The target is a phosphorylated carbohydrates phosphatase from Virgibacillus. Its site lies toward the C-terminus, where a helix runs into a loop and a strand, offering tyrosine rings, exposed backbone and scattered charges.

Target sequence: MNQLKLMIFDMDGLLFDTERIAFQALKKAMKNAGYNLTLDIYRKIIGAGNQEDEKILKSVYGEKFSFNLIVEDYLYESEKVLKNDGLKIMKGVPELLNMLDERKIKKCVASSSSLETIDRYLTMTNLKARFDFYMSGDEVTRGKPHPDIFLEACKRANVTPELAMVLEDSPNGLRAAYQAGINCIVVPDLVEPDEEMYIKTYRVVDSLVEVCDLLTAQESV

The starting design is a helical minibinder of 91 residues: SDEGLSPEEREEREENQERIEELMELAYEAYELFLEAVEDGDADAVKAQFEAAQHYLYQAVQAGMNWDDDEDAQAIQKLAMELRQEFKASQ

The predicted pose of the binder on its target:
Amino acid sequence: MNQLKLMIFDMDGLLFDTERIAFQALKKAMKNAGYNLTLDIYRKIIGAGNQEDEKILKSVYGEKFSFNLIVEDYLYESEKVLKNDGLKIMKGVPELLNMLDERKIKKCVASSSSLETIDRYLTMTNLKARFDFYMSGDEVTRGKPHPDIFLEACKRANVTPELAMVLEDSPNGLRAAYQAGINCIVVPDLVEPDEEMYIKTYRVVDSLVEVCDLLTAQESV
Amino acid sequence: SDEGLSPEEREEREENQERIEELMELAYEAYELFLEAVEDGDADAVKAQFEAAQHYLYQAVQAGMNWDDDEDAQAIQKLAMELRQEFKASQ
């Protein structure tokens, strides 16, 4: 930790409260198609992967369920929620960014979302200038849980994996960091950590405020 | 098995195993302090000792510990996770 040169931020559920937006939009789109989505069911599909998500939902709602039937409504509803409610920055983000600036640690965003979405969210929240760069999963061959996006972030920053840290909220992001040989701090959002998360993570914390605490504690060493 | 290992490779394997054993001893000591903190209702100690145990486990796995084969560690970790959740809900 005292040799840290790069902090790699996931976006969804880590910088921004976008899982709330996704749940509200999916619930509405599914309701329009005749299905009732609860938060408990939504928690089961978070981070499970596209094929597993649909399998879970079919086991609950029947074999006729398909994401293809609701995707246009979901996208429409997502935009409505974002327009009406705005985008919430997660706890501890500004504090951590300030501390990283003071310590001259490079910062980037590495997200499965498109470059357009990343740029839009960073612009809307006035955080774009706070990062040295950002990159999309669309820019690498294999998405999370493969390590490609985090290894590419290290290359762009000219930092070896051992001198980087990943901040994530998801099992797939954790698996990607672990495969990349990069220490990962997990900040759970809607899903509580399981055994795999605990033995593969450097730390599990409640918010990015605790990442600030970890960085401060290492100064005294 | 040890067959085919150079003397240097055998020494490194033994040093790694000793490190794993030390880390697991520290993890179990942290679990004991965690359980005491839960009984005492000491929220700061509950958090600190749970986190210490998790970090020692992480270091042991990084040193080569086979988590999938350690049923006792798995059972204690599962119990600790359940107790931590119950403790947080009571706060």
């Amino acid at each position: 930790m005292n040799q840290l040169k790069l902090m790699i931020f996931d976006m969804d559920g880590l910088l921004f409260d976008t899982e709330r937006i996704a749940f509200q939009a999916l619930k509405k789109a599914m309701k329009n198609a005749g299905y009732n989505l609860t938060l408990d069911i939504y928690r089961k599909i978070i981070g499970a992967g596209n094929q597993e998500d649909e399998k879970i939902l079919k086991s609950v709602y029947g074999e006729k369920f398909s994401f293809n039937l609701i995707v246009e409504d979901y996208l429409y509803e997502s935009e409505k929620v974002l327009k009406n409610d705005g985008l919430k920055i997660m706890k501890g983000v500004p504090e951590l960014l300030n501390m990283l600036d003071e310590r001259k640690i490079k910062k980037c965003v590495a997200s499965s979302s498109s470059l357009e979405t990343i740029d839009r969210y960073l612009t809307m929240t006035n955080l774009k200038a706070r990062f040295d760069f950002y990159m999309s999963g669309d820019e690498v061959t294999r998405g999370k849980p493969h390590p490609d996006i985090f290894l590419e972030a290290c290359k762009r920053a000219n930092v070896t994996p051992e001198l980087a840290m990943v901040l994530e909220d998801s099992p797939n992001g954790l698996r990607a960091a672990y495969q990349a040989g990069i220490n990962c701090i997990v900040v759970p959002d809607l899903v509580e950590p399981d055994e795999e998360m605990y033995i593969k993570t450097y730390r599990v914390v409640d918010s990015l405020v605790e990442v600030c605490d970890l960085l401060t504690a290492q100064e005294s060493v | 098995s040890d067959e085919g290992l150079s003397p240097e490779e055998r020494e490194e394997r033994e040093e790694n195993q000793e490190r794993i054993e030390e880390l697991m001893e520290l993890a179990y000591e942290a679990y004991e302090l965690f359980l005491e903190a839960v009984e005492d209702g000491d929220a700061d100690a509950v958090k600190a000792q749970f986190e210490a145990a998790q970090h020692y486990l992480y270091q042991a796995v990084q040193a080569g510990m086979n988590w999938d084969d350690d049923e006792d560690a798995q059972a204690i970790q599962k119990l600790a996770m359940e107790l931590r959740q119950e403790f947080k809900a009571s706060q």

Nothing here has been measured in a laboratory; structures and binding outcomes alike are a model's predictions. Residues numbered up to 91 below are the binder's, and higher numbers are the target's. Each candidate is built from and compared with the incumbent, the best design so far, and its swaps carry forward only if it ranks better.

What happens with Q54E and W67Q? Q54, on helix 2, rests against the target's Y198, and W67, in a loop, lies on I199. The candidate ranks far worse, and no reliable bound arrangement emerges. A negative charge pressed against Y198 may be costly to strip of water, though the two swaps are not separated.

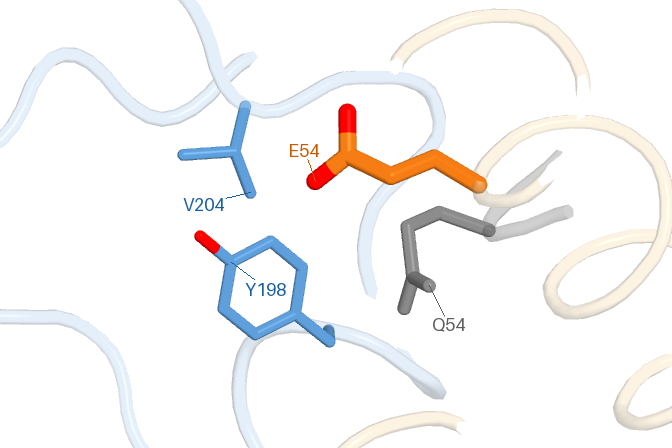
Q54E overlaid on the incumbent's pose, with the old side chain gray, the new one orange and target residues Y198 and V204 blue. Dashes in these pictures mark polar contacts in a single prediction; the text follows the consensus of the predictions, so the two can differ.

How do Y58R, W67R and R84Y fare? Y58, on helix 2, hydrogen-bonds to N183 and lies across K200, T201 and Y202. W67 covers I199, and R84, on helix 3, grazes Y198 and D206. Binding is predicted to weaken greatly, and the binder cannot be placed with confidence. Perhaps arginines near K200 substitute poorly for aromatic rings.

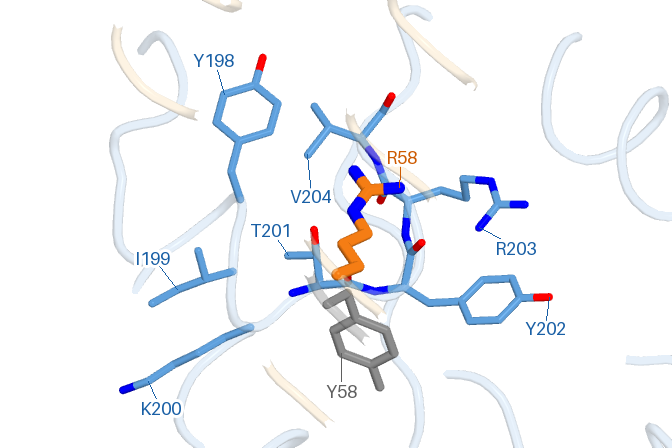
Y58R overlaid on the incumbent's pose, beside target residues Y198 through V204.

What about F50V, E51R and K78D? On helix 2, F50 leans on Y198 and E51 sits near the similarly charged E210; on helix 3, K78 brushes E195. The predicted effect is strongly negative, with no dependable pose. Any relief of repulsion at E210 may be outweighed by losing a ring at Y198 and adding an acid near E195.

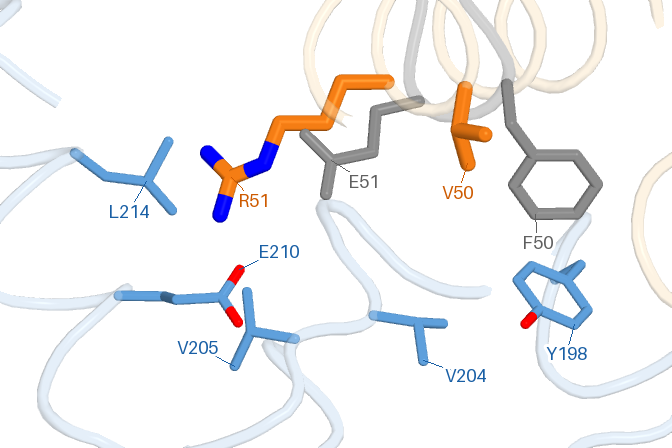
E51R and F50V overlaid on the incumbent's pose, near target residues Y198, V204 and E210.

What comes of D70N, Q77M and M81I? The loop residue D70 has no steady partner. On helix 3, Q77 just reaches E195 and Y198, while M81 lies against both and D194. This candidate ranks better and becomes the incumbent. M77 settles on Y198, I81 contacts E195 and Y198, and N70 stays free. Q54 also gains hydrogen bonds to the backbone of Y198 and T201. A snugger nonpolar surround for Y198 is a plausible cause.

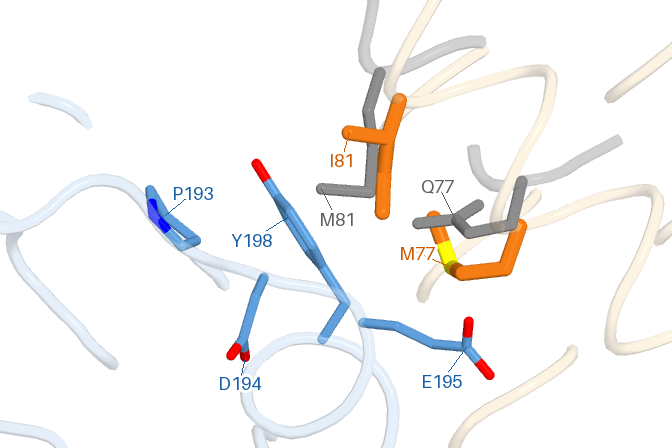
M81I and Q77M with target residues P193, D194, E195 and Y198.

How does the design respond to H55E and R84V? H55, on helix 2, contacts Y202 and R203 and hydrogen-bonds to the Y202 backbone; R84 skims Y198. The pair is predicted to weaken binding. E55 forms a salt bridge with R203 but gives up Y202, V84 holds nothing, and the binder's K47 loses its bridge to D206. Apparently the new ion pair does not repay those losses.

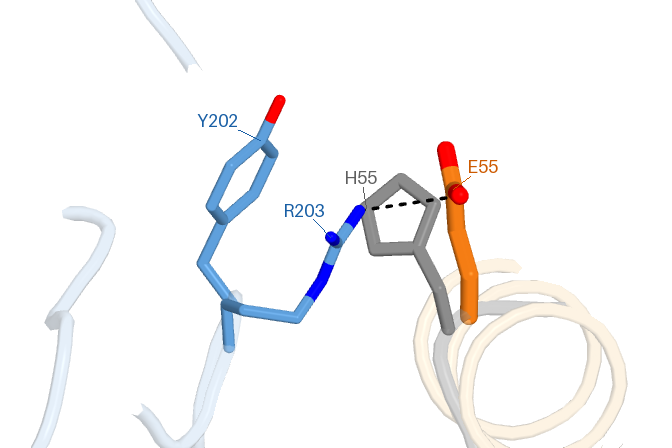
H55E with target residues Y202 and R203.

What do V61S and D68E do? V61, on helix 2, lightly meets Y178 and I199, and D68, in the loop, has no lasting contact. The predicted effect is positive, so both are kept. Neither new residue engages the target more than before, but W67 now reaches E196, M77 meets I199 and R84 hydrogen-bonds to Y198. E51 leaves its unfavorable position near E210, while the K47 bridge to D206 and the H55 backbone bond lapse. The benefit may come indirectly, through a shift in seating.

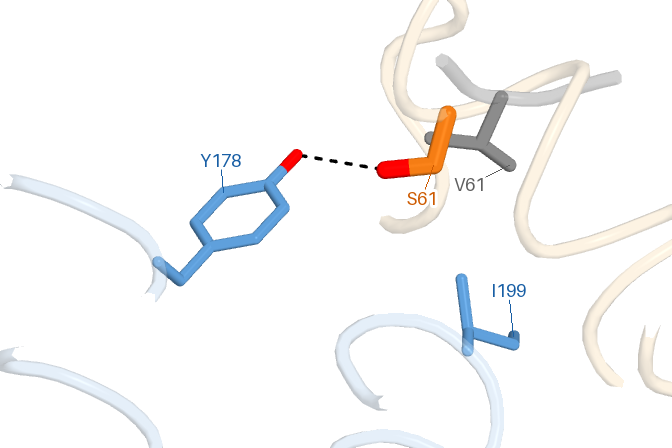
V61S with target residues Y178 and I199.

Where do N66P, A73L and Q74R lead? N66 is a loop residue without a steady partner; on helix 3, A73 grazes I199 and Q74 grazes E195. Binding is predicted to strengthen, making this the incumbent. R74 lies along E195 and forms a salt bridge with it, while P66 and L73 make no stable contact. H55 regains its backbone bond and R84 loses its bond to Y198. Charge pairing may help, as may a loop stiffened by proline.

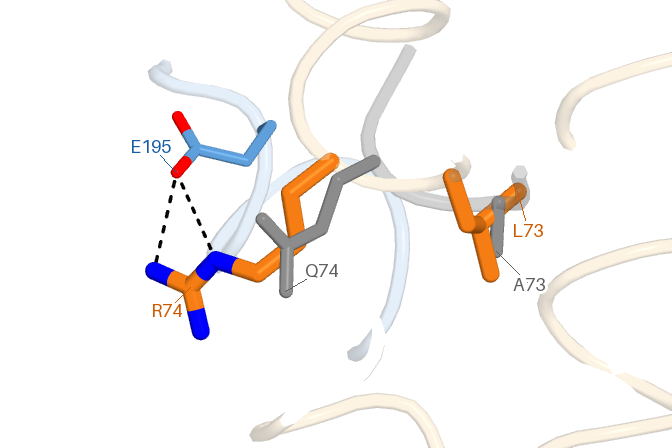
Q74R and A73L with target residue E195.

What if Y58R is paired with K78L? Y58 spans N183, K200, T201 and Y202, and K78 only brushes E195. The candidate ranks far worse. R58 hydrogen-bonds to N183 and the T201 backbone but no longer presses on N183 or K200, and L78 remains marginal. H55 lets go of Y202, and S61 loses a hydrogen bond it makes to the I199 backbone in the incumbent. Polar bonds alone seem unable to replace the tyrosine ring.

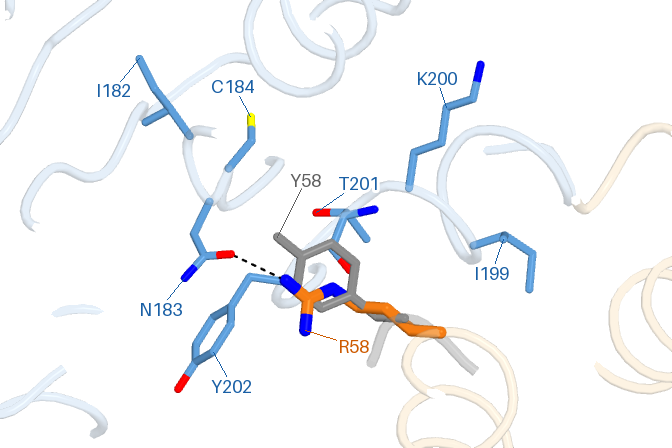
Y58R with target residues including N183, K200, T201 and Y202.

How do F50Y, H55D and M77P compare with the incumbent? There, F50 touches Y198, H55 holds Y202, and M77 covers E195 and Y198. The predicted effect is large and negative. Y50 loses steady contact, D55 scarcely reaches R203, and P77 meets E195 and I199 but not Y198. Q54 loses its backbone bonds, although R84 gains salt bridges. Uncovering Y198 probably hurts, and proline may also distort helix 3.

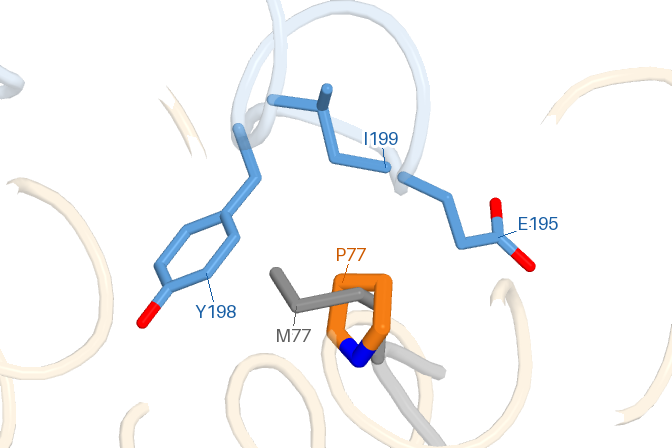
M77P with target residues E195, Y198 and I199.

What follows from K78E and I81L? K78 sits at the edge of E195, and I81 rests on D194, E195 and Y198. These swaps are predicted to weaken binding sharply. E78 presses against E195, L81 keeps D194 and Y198 but drops E195, and E51 again approaches E210. Repulsion between acids is the likeliest explanation, though leucine's shape may contribute.

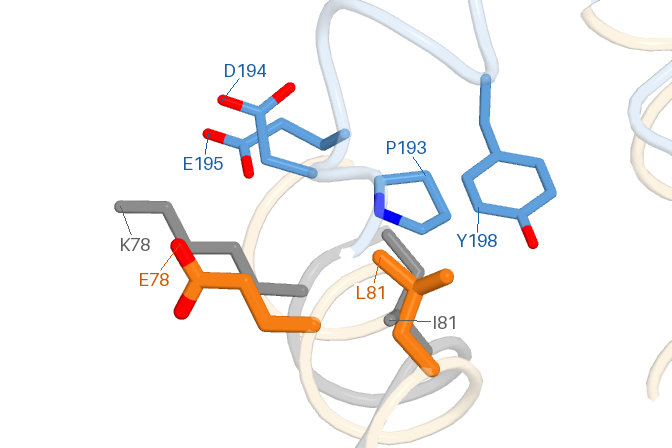
I81L and K78E with target residues P193, D194, E195 and Y198.

What is the effect of K47R, Y58W and I81L? K47, on helix 2, pairs with E210, Y58 hydrogen-bonds to N183, and I81 touches D194, E195 and Y198. The candidate ranks worse. R47 retains the bridge, and L81 trades E195 for P193. W58 covers the same residues as tyrosine but lacks the bond to N183, and S61 loses its bond to I199. Tyrosine's hydroxyl may therefore matter along with its ring.

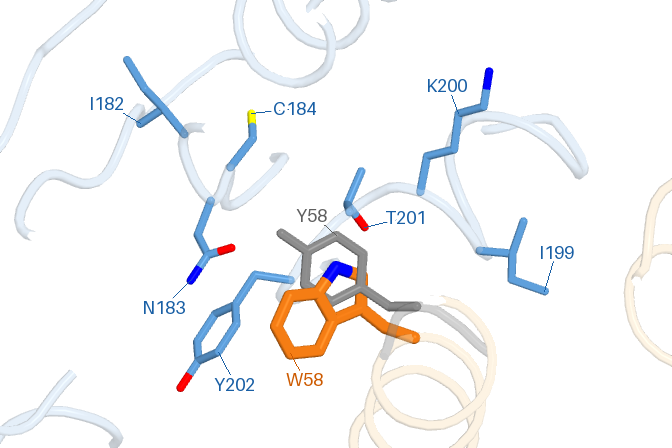
Y58W with target residues including N183, K200, T201 and Y202.

How about Y58S and R74Y? Y58 lies between N183 and the stretch from K200 to Y202, while R74 pairs with E195. Predicted binding weakens greatly. S58 hydrogen-bonds to the backbone of I199 and T201 but supplies none of the ring's packing, and Y74 touches E195 without a salt bridge. Serine is probably too small for this surface, although the lost charge could share the blame.

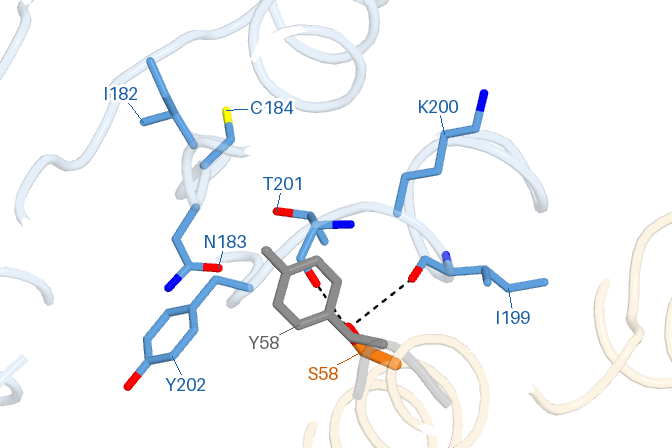
Y58S with target residues including N183, I199, T201 and Y202.

What results from Q54I, H55Y and M77Y? Q54 bonds to the backbone of Y198 and T201, H55 bonds to that of Y202, and M77 lies on E195 and Y198. This combination ranks far worse. I54 still meets Y198, Y55 covers Y202 and R203, and Y77 adds I199, but those backbone bonds are gone, as is the one from S61. Extra nonpolar contact seems a poor trade for well-placed hydrogen bonds.

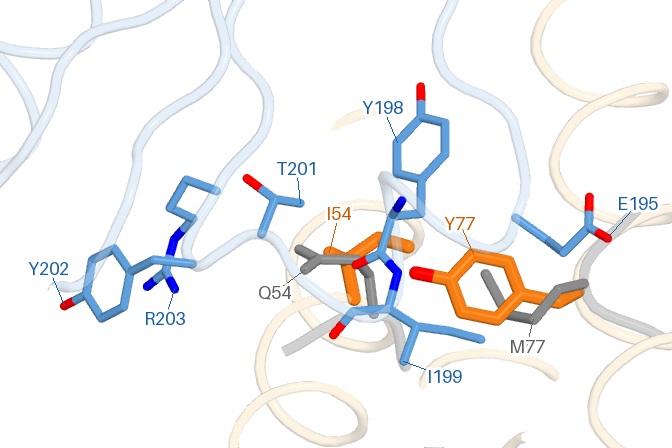
M77Y and Q54I with target residues including E195, Y198, I199 and T201.

How do F34L, W67Q and E86Q turn out? F34, on helix 1, and E86, on helix 3, have no steady target partners, whereas W67 touches E196, I199 and K200. The predicted effect is positive, and all three join the incumbent. None of the new residues holds the target, but the binder's M65 now meets Y178, and N70 and L73 close on I199. H55 loses its grip on Y202, and R74 its salt bridge. Removing the bulky tryptophan may let its neighbors settle closer. Since W67Q is tolerated here, Q54E looks the likelier problem in the first candidate, though the surrounding sequence differs.

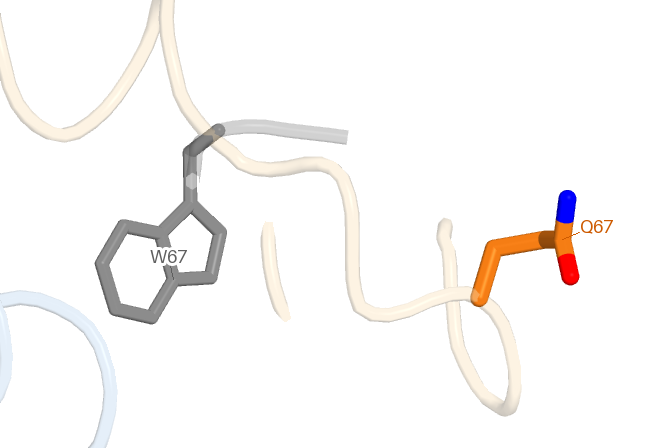
W67Q with the old binder overlaid on the new pose, and no target residue near enough to draw.

What do H55Y, S61N and K78I bring? H55 now only skims Y202 and R203, S61 nestles against Y178 and I199 with hydrogen bonds to both, and K78 lies on E195. Binding is predicted to weaken. Y55 contacts Y202 and I78 keeps E195, but N61 retains only a bond to Y178, and N70 and L73 come away from I199. The larger asparagine may disturb the close fit there.

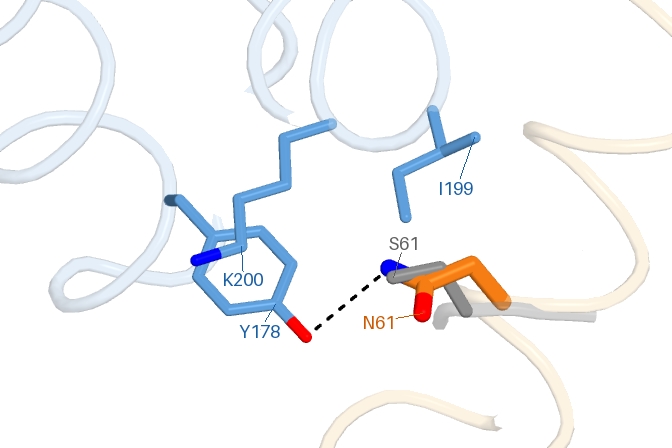
S61N with target residues Y178, I199 and K200.

What happens with F50Y, Q54F and L73I? F50 and Q54 both touch Y198, Q54 also bonds to the target's backbone, and L73 rests on I199. The candidate ranks far worse and yields no trustworthy pose, so contacts cannot settle the cause. Phenylalanine cannot make glutamine's side-chain hydrogen bonds, which may be part of it.

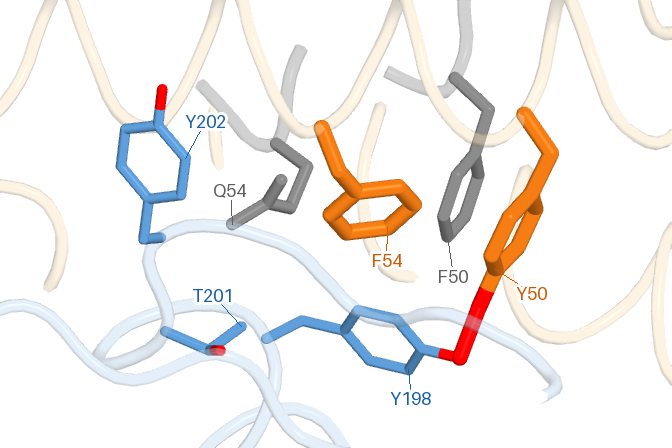
Q54F and F50Y with target residues Y198, T201 and Y202.

The best design overall is thus the incumbent carrying F34L, V61S, N66P, W67Q, D68E, D70N, A73L, Q74R, Q77M, M81I and E86Q. It ranks far better than the start, and its interface is predicted with confidence.

Final sequence: SDEGLSPEEREEREENQERIEELMELAYEAYELLLEAVEDGDADAVKAQFEAAQHYLYQASQAGMPQEDNEDLRAIMKLAIELRQQFKASQ

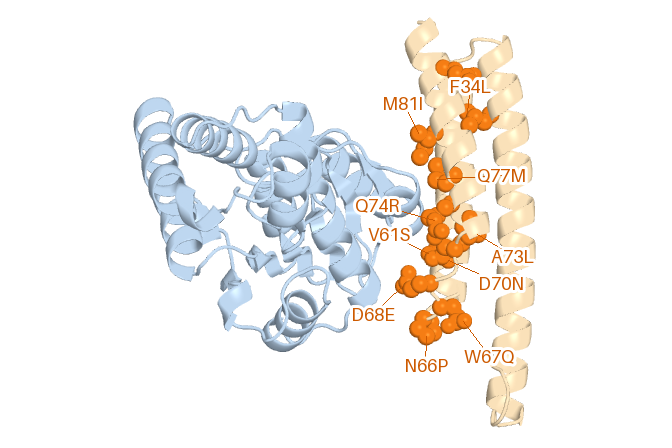
The whole final complex, with the target pale blue, the binder pale orange and side chains that differ from the start as orange spheres.

The predictions favor a binder that wraps the target's Y198 and I199 in mostly nonpolar side chains: F50, M77 and I81 around the tyrosine, and L73 and M77, helped by N70, at the isoleucine. Beside that packing they favor precise hydrogen bonds: glutamine at 54 for the backbone of Y198 and T201, a small serine at 61 for Y178 and I199, and tyrosine at 58, which both reaches N183 and covers K200 through Y202. At the rim, M65 meets Y178, E68 engages Q179 and K200, R84 bonds to Y198, and the basic R74 and K78 lie against the acidic E195.

Because swaps always come in groups, each preference remains an inference. The predictions argue against replacing Q54 or Y58, altering F50, putting proline at 77, or facing E195 with an acid at 78. Every candidate that replaces H55 also ranks lower, although its final contacts do not explain why. A large ring at 67 appears dispensable, and added bulk or a new salt bridge is not expected to pay when it costs the hydrogen bonds of Q54 or Y58.